The surface that this nanobody covered on its target, a bacterial ABM domain-containing protein, combined helices bearing both hydrophobic and charged side chains, a proline-containing loop and parts of nearby strands. All structures and binding effects described here were computed, and experiments might show something different.

Target sequence: MYLLQGKLLAKEGEREQLAAILLQAAALMEQAEGCRLYAVATQAADPYGVHITELWKDQSAHDASLNVAGVRELIMQAMPLLAEPPQKGQEYTVLGGLGI

Starting nanobody: QVQLQESGGGLVQAGGSLRLSCTTSGFKYKIYNLSWFRQAPGEEREFVGAIILSKGSTYYADSVKGRFTISRDNAKNTFYLQMNSLKTEDTAVYYCAADVLTYSSSYDYNFKFYWGQGTQVTVSS

Backbone model:
């Protein structure tokens, strides 16, 4: 199991639009082989950050998801909304747990 | 060895035009998109625009939409940023970047941009 956690920073006033684009990407993950969880979240005290938590069968399944129709286009639509270039998320090997 | 090299920067008067080039070489993986970013002094790098190579679709920051155009020459592994109606706010170092299809090797996984070294654009009033 492959866990990925990332954060994207929106420009002033753009967090909700950024989150909406990422939720569209999350909906496309229903078509992705090996996706177990794709959660998009915000924090009330942070008007800029959008957090993404992903759980995949393995890293290859995650890498292949970038080829799901529409995913890369949504990523490109998000780029103008970012205050900074996207950074690599934190990667984890999952040892186990409930719901996985 | 992955290489991106920008060229075409310089000094230009406001209202003028400038064309930047980015030449790519050494990529083992298929490039998915080619992007332009810029960085003004004391600021973070800012997205300018991109082209998705498989479809030719282009995307632009609102601040440059209608003034800047991305194009490519596949035969020369080169893509361009045509900058028209330049403003003093467009003064920055311009970087090209490549987003590649990630190889599925467990040791070579990475969703990352490969960056050029940048070219300076200065717009005078």

Residues are numbered sequentially along each chain, not by an antibody convention. At the start, binder N33, I52 and Y59 gathered around target M76, while binder D99 and K55 formed salt bridges with target R72 and E73, respectively. Binder F113 lay against target M79 and P86, and the nanobody's framework residues F37, R45 and W115 met target P85.

Round 1 changed Y to R at position 59, Y to N at 109 and F to V at 113. Predicted affinity was lower, so the starting design remained the current lead. The lost rings had rested on target M76 and Q77, on D63, and on M79 and P86, respectively. The variant could not be placed reliably, so lost aromatic packing was only a plausible cause.

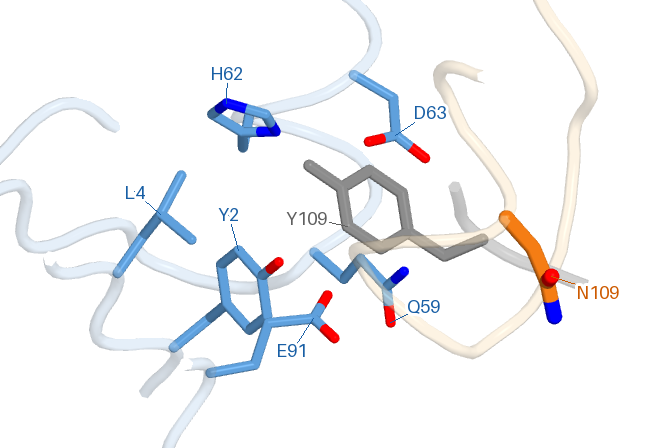
Y to N at position 109, laid onto the earlier pose near target H62 and D63, with the old side chain gray, the new one orange and target residues blue. Throughout, dashed lines are the polar contacts of just the one model drawn; some don't hold up in repeat predictions, and the text doesn't count them.

Round 2 made three CDR3 mutations: Y to A at position 103, Y to K at 109 and F to Y at 113. Together they were predicted to be harmless, but the current lead stayed. Binder K109 lost the contact with target D63, while binder Y113 still met target M79, though not P86. Keeping a ring at 113 may have preserved the packing that mattered.

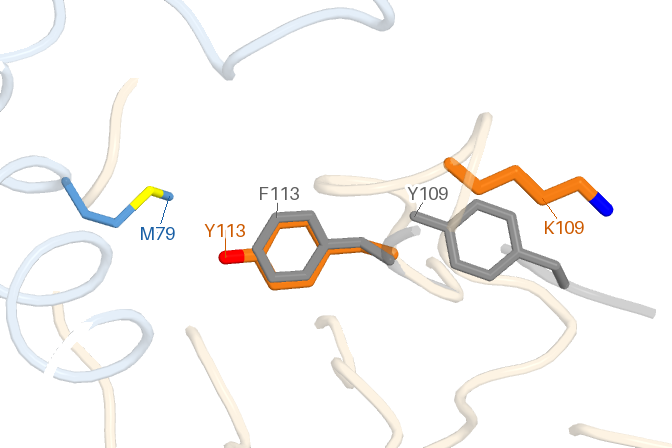
Y to K at position 109 and F to Y at 113 with target M79, the old binder laid onto the new pose.

Round 3 tried S to I at position 35, D to T at 99 and Y to K at 103. The set was expected to reduce affinity and was dropped. No dependable pose emerged, but neutral threonine could not have kept binder D99's salt bridge to target R72. The other two positions had only grazed the target.

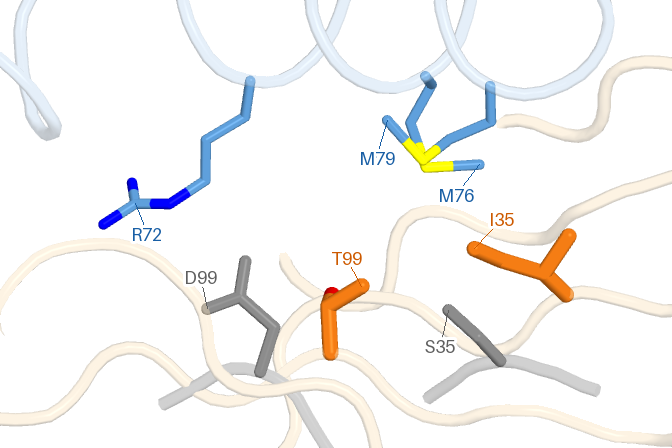
D to T at position 99 and S to I at 35, with target R72, M76 and M79.

Round 4 combined Y to L at position 32, Y to F at 59, S to T at 104 and N to F at 110. This was predicted to be harmful. Binder Y32 had leaned on target R72, and binder Y59 on target M76 and Q77. Losing a ring or a hydroxyl there might have hurt, as might added bulk at 110, but the pose was too uncertain to tell.

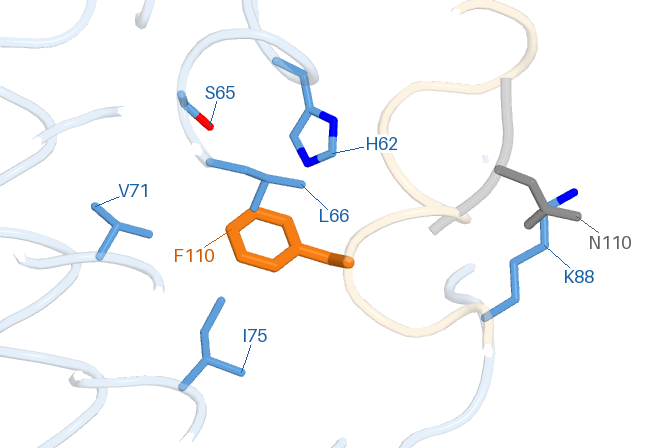
N to F at position 110, laid onto the earlier pose near target H62, L66 and K88.

Round 5 changed I to L at position 52 and Y to Q at 109. Predicted affinity was higher, and the variant became the current lead. In a shifted pose, binder residue 52 kept target E73 and exchanged M76 for R72, while residue 109 moved from target D63 to K88. Binder Y103 took over target D63, and binder F47 left target M76. Leucine's different branching may have suited the helix, though neither mutation was tested alone.

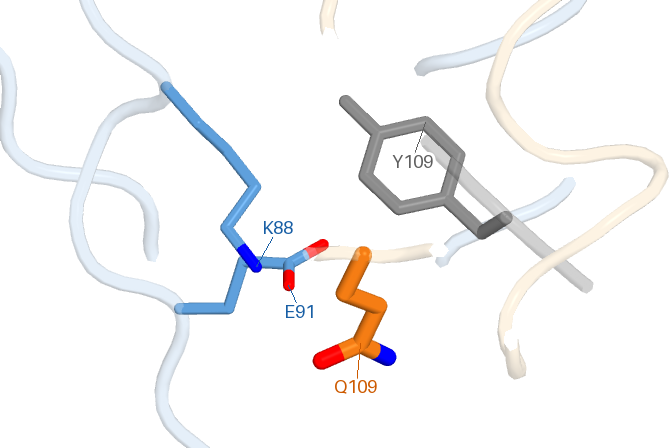
Y to Q at position 109 near target K88 and E91, the old binder laid onto the new pose.

Round 6 introduced S to E at position 54 and D to P at 108. The pair was expected to enhance affinity and was carried forward. Binder residue 54 had no stable contact before or after, and P108 only brushed target Q59 and E91. However, binder L52 now reached target M76, and binder F111 reached target M79. Proline restricts the backbone, so it may have helped indirectly by shaping CDR3.

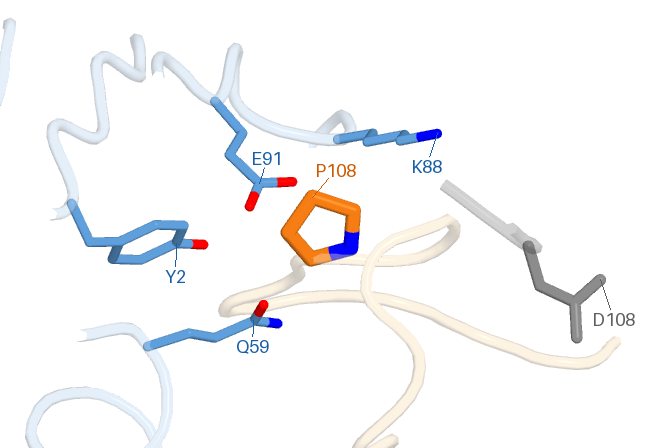
D to P at position 108 near target Q59 and E91, the old binder laid onto the new pose.

Round 7 brought K to I at position 55, Y to I at 59, F to P at 111 and F to V at 113. Predicted affinity was much lower, with no trustworthy pose. The two phenylalanines had covered target I75, M79 and P86, which smaller residues probably could not do. The salt bridge to target E73 and the ring against target M76 were removed too.

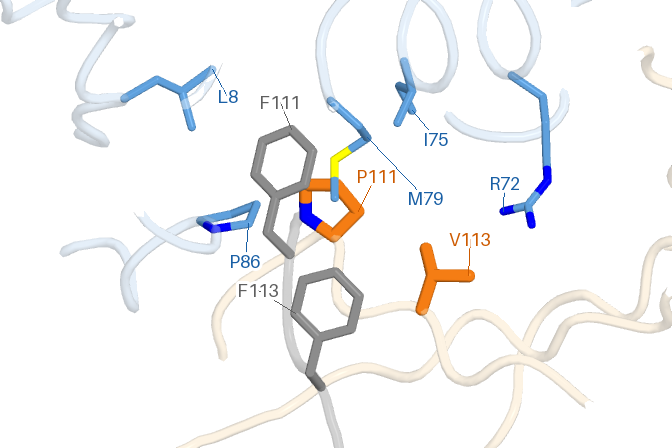
F to P at position 111 and F to V at 113, with target I75, M79 and P86.

Round 8 paired Y to S at position 59 with Q to D at 109. These were predicted to be very harmful. Binder D109 gained a salt bridge to target K88, but the pose moved and binder E46 lost its bridge to target K11. Where tyrosine had spanned target E73, M76 and Q77, serine reached only M76. The new charge pair apparently could not offset these losses.

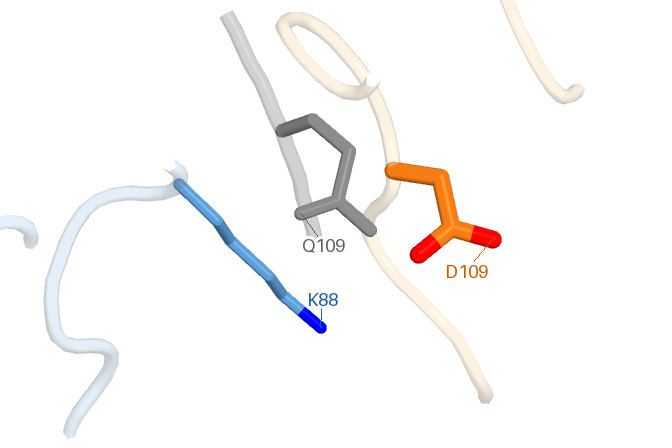
Q to D at position 109, with target K88.

Round 9 changed K to H at position 55, Y to H at 59, P to Y at 108 and F to N at 113. Predicted affinity fell sharply, and the binder's placement was unresolved. Polar asparagine was probably a poor partner for target M79 and P86, although losing the proline or the CDR2 contacts could also have contributed.

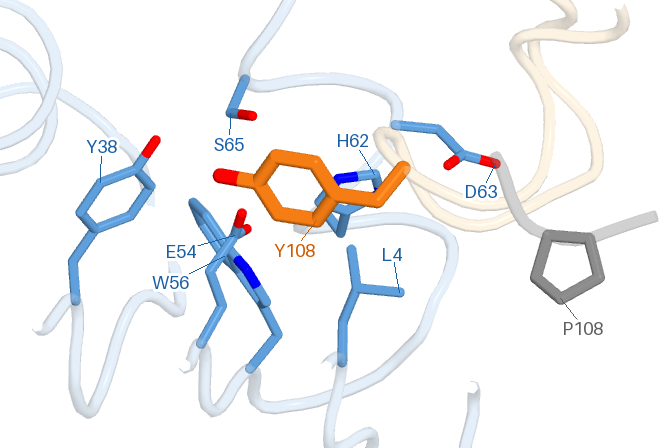
P to Y at position 108, laid onto the earlier pose near target L4, W56 and H62.

Round 10 tested L to G at position 52, T to Y at 102 and S to A at 105. They were expected to reduce affinity greatly, and no reliable pose was found. Binder L52 had lain across target R72, E73 and M76, whereas the other two sat at the margin. Glycine, having no side chain, may have left a gap over the helix.

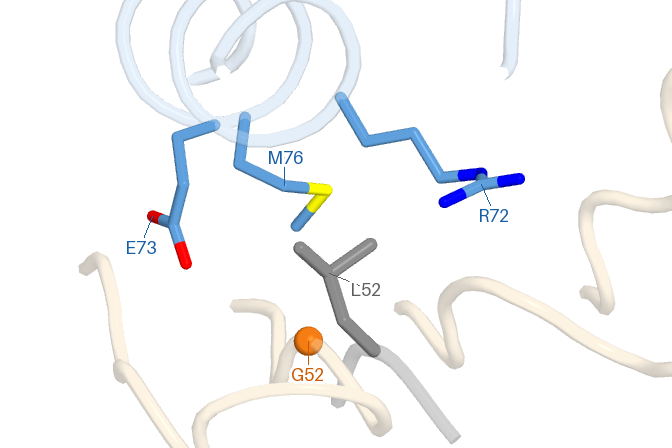
L to G at position 52, with target R72, E73 and M76.

Round 11 combined Y to H at position 32, N to S at 33, T to D at 102 and N to G at 110. With higher predicted affinity, this became the current lead. Binder H32 kept a ring against target R72, but S33 only skimmed target M76, D102 and G110 made little or no contact, and binder F113 left target P86. The contacts did not explain the gain.

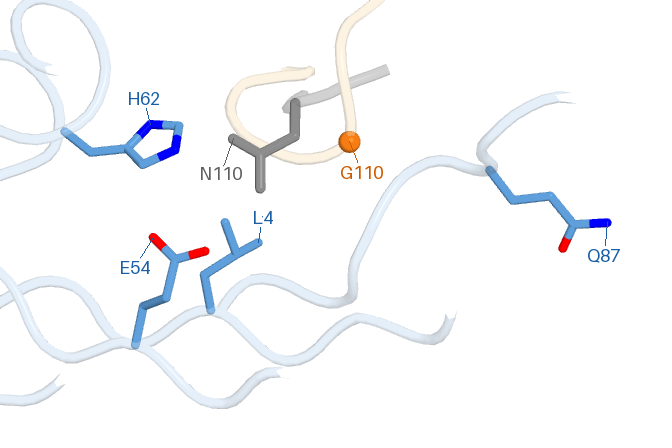
N to G at position 110, with target L4, H62 and Q87.

Round 12 changed L to D at position 52 and Y to R at 59. The result was a much lower predicted affinity and no credible pose. Both original residues had touched target M76, and charged groups are costly to bury against methionine, which offered a likely explanation.

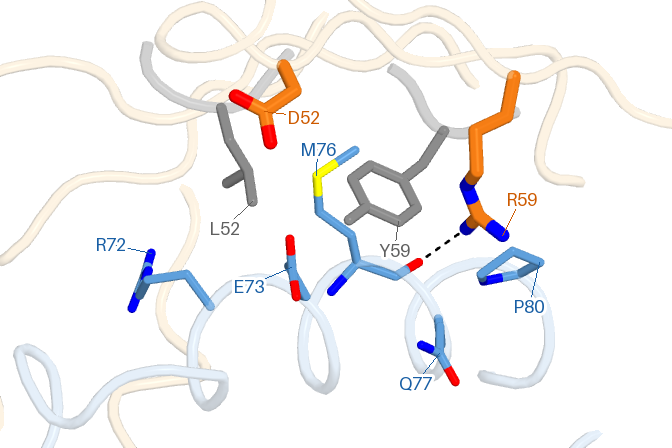
Y to R at position 59 and L to D at 52, with target E73, M76 and Q77.

Round 13 tried D to L at position 99 and S to T at 106. The pair was predicted to be strongly harmful. Binder S106 had been peripheral, whereas D99 had paired with target R72. The new pose was uncertain, but as in round 3, suspicion fell on the missing salt bridge.

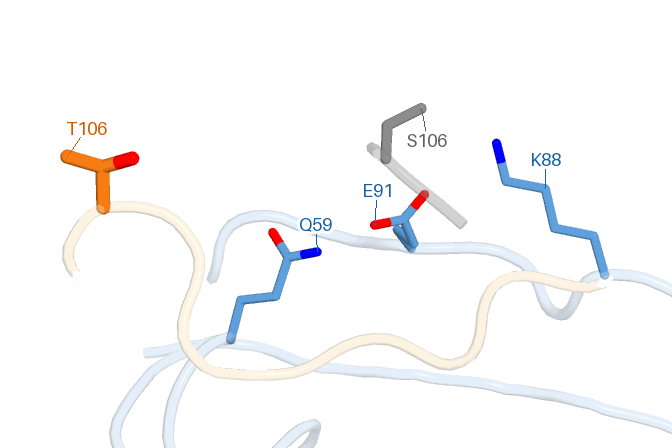
S to T at position 106, laid onto the earlier pose near target Q59, K88 and E91.

Round 14 introduced K to S at position 55, S to T at 57 and L to E at 101. These were expected to enhance affinity and joined the current lead. The salt bridge from binder 55 to target E73 vanished, so it was evidently dispensable, and residue 57 still had no lasting contact. Binder Y107 gained a backbone hydrogen bond to target H62. Binder E101 only grazed target N67, and glutamate may have suited this largely polar edge better than leucine.

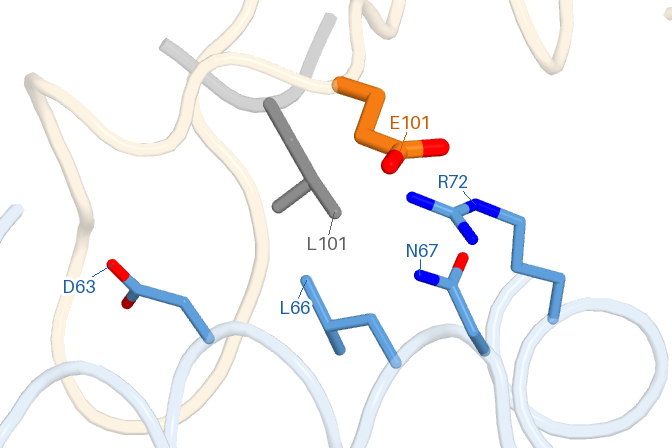
L to E at position 101, with target D63, L66, N67 and R72.

Round 15 paired Y to L at position 59 with F to W at 111. Predicted affinity was far lower. Binder L59 kept target M76 but traded Q77 for P80. The tryptophan kept target I75 and reached L8, L22, A78 and P86, yet left M76 and M79. Although binder Y107 gained target P86, the hydrogen bond to target H62, the bridge to K11 and the packing on E84 disappeared. The larger ring may have won its contacts at the expense of the wider fit.

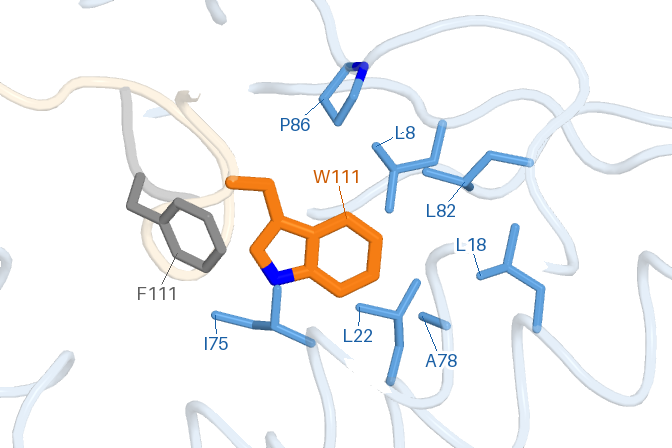
F to W at position 111, with target L8, L22, I75, A78 and P86.

Round 16 changed G to T at position 110 and F to Y at 111. Predicted affinity was essentially unchanged, and the current lead stood. Binder T110 touched the target only lightly, and Y111 held target I75 and M79 but not M76. As the pose shifted, binder F113 regained target P86 and the hydrogen bond to target H62 was lost, perhaps an even trade.

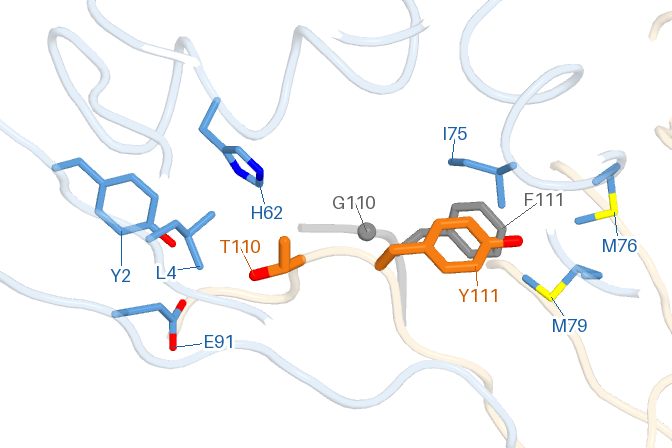
F to Y at position 111 and G to T at 110, with target H62, I75, M76 and M79.

The best design was that of round 14, which also carried the mutations of rounds 5, 6 and 11 and had far higher predicted affinity than the start.

Final nanobody: QVQLQESGGGLVQAGGSLRLSCTTSGFKYKIHSLSWFRQAPGEEREFVGAILLESGTTYYADSVKGRFTISRDNAKNTFYLQMNSLKTEDTAVYYCAADVEDYSSSYPQGFKFYWGQGTQVTVSS

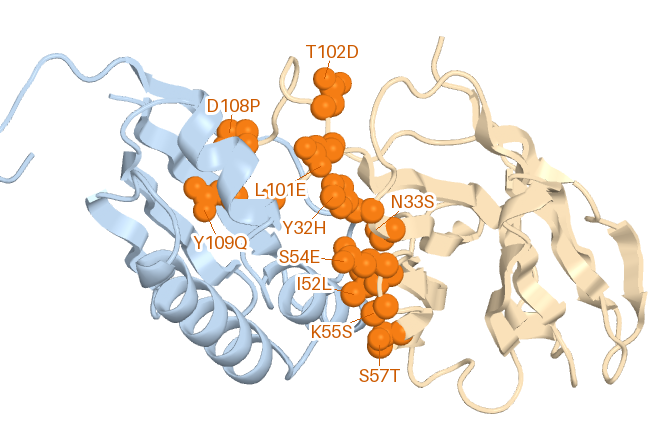
The final complex, with the target pale blue, the binder pale orange and side chains that differ from the start as orange spheres.

In this confidently modelled interface, the framework met target P85 and K11, binder Y107 lay on target Q87 and K88, binder P108 rested on target L4, and binder Q109 hydrogen-bonded to target E54. Above all, the predictions favored covering target I75, M76 and M79 with leucine at binder position 52, tyrosine at 59, and phenylalanine or tyrosine at 111 and 113, while pairing target R72 with aspartate at 99. Every variant that replaced binder Y59 or D99 fared worse, though other mutations always came along. The predictions argued against glycine or aspartate at 52, proline or tryptophan at 111, small side chains at 113, and giving up helix coverage for a new salt bridge.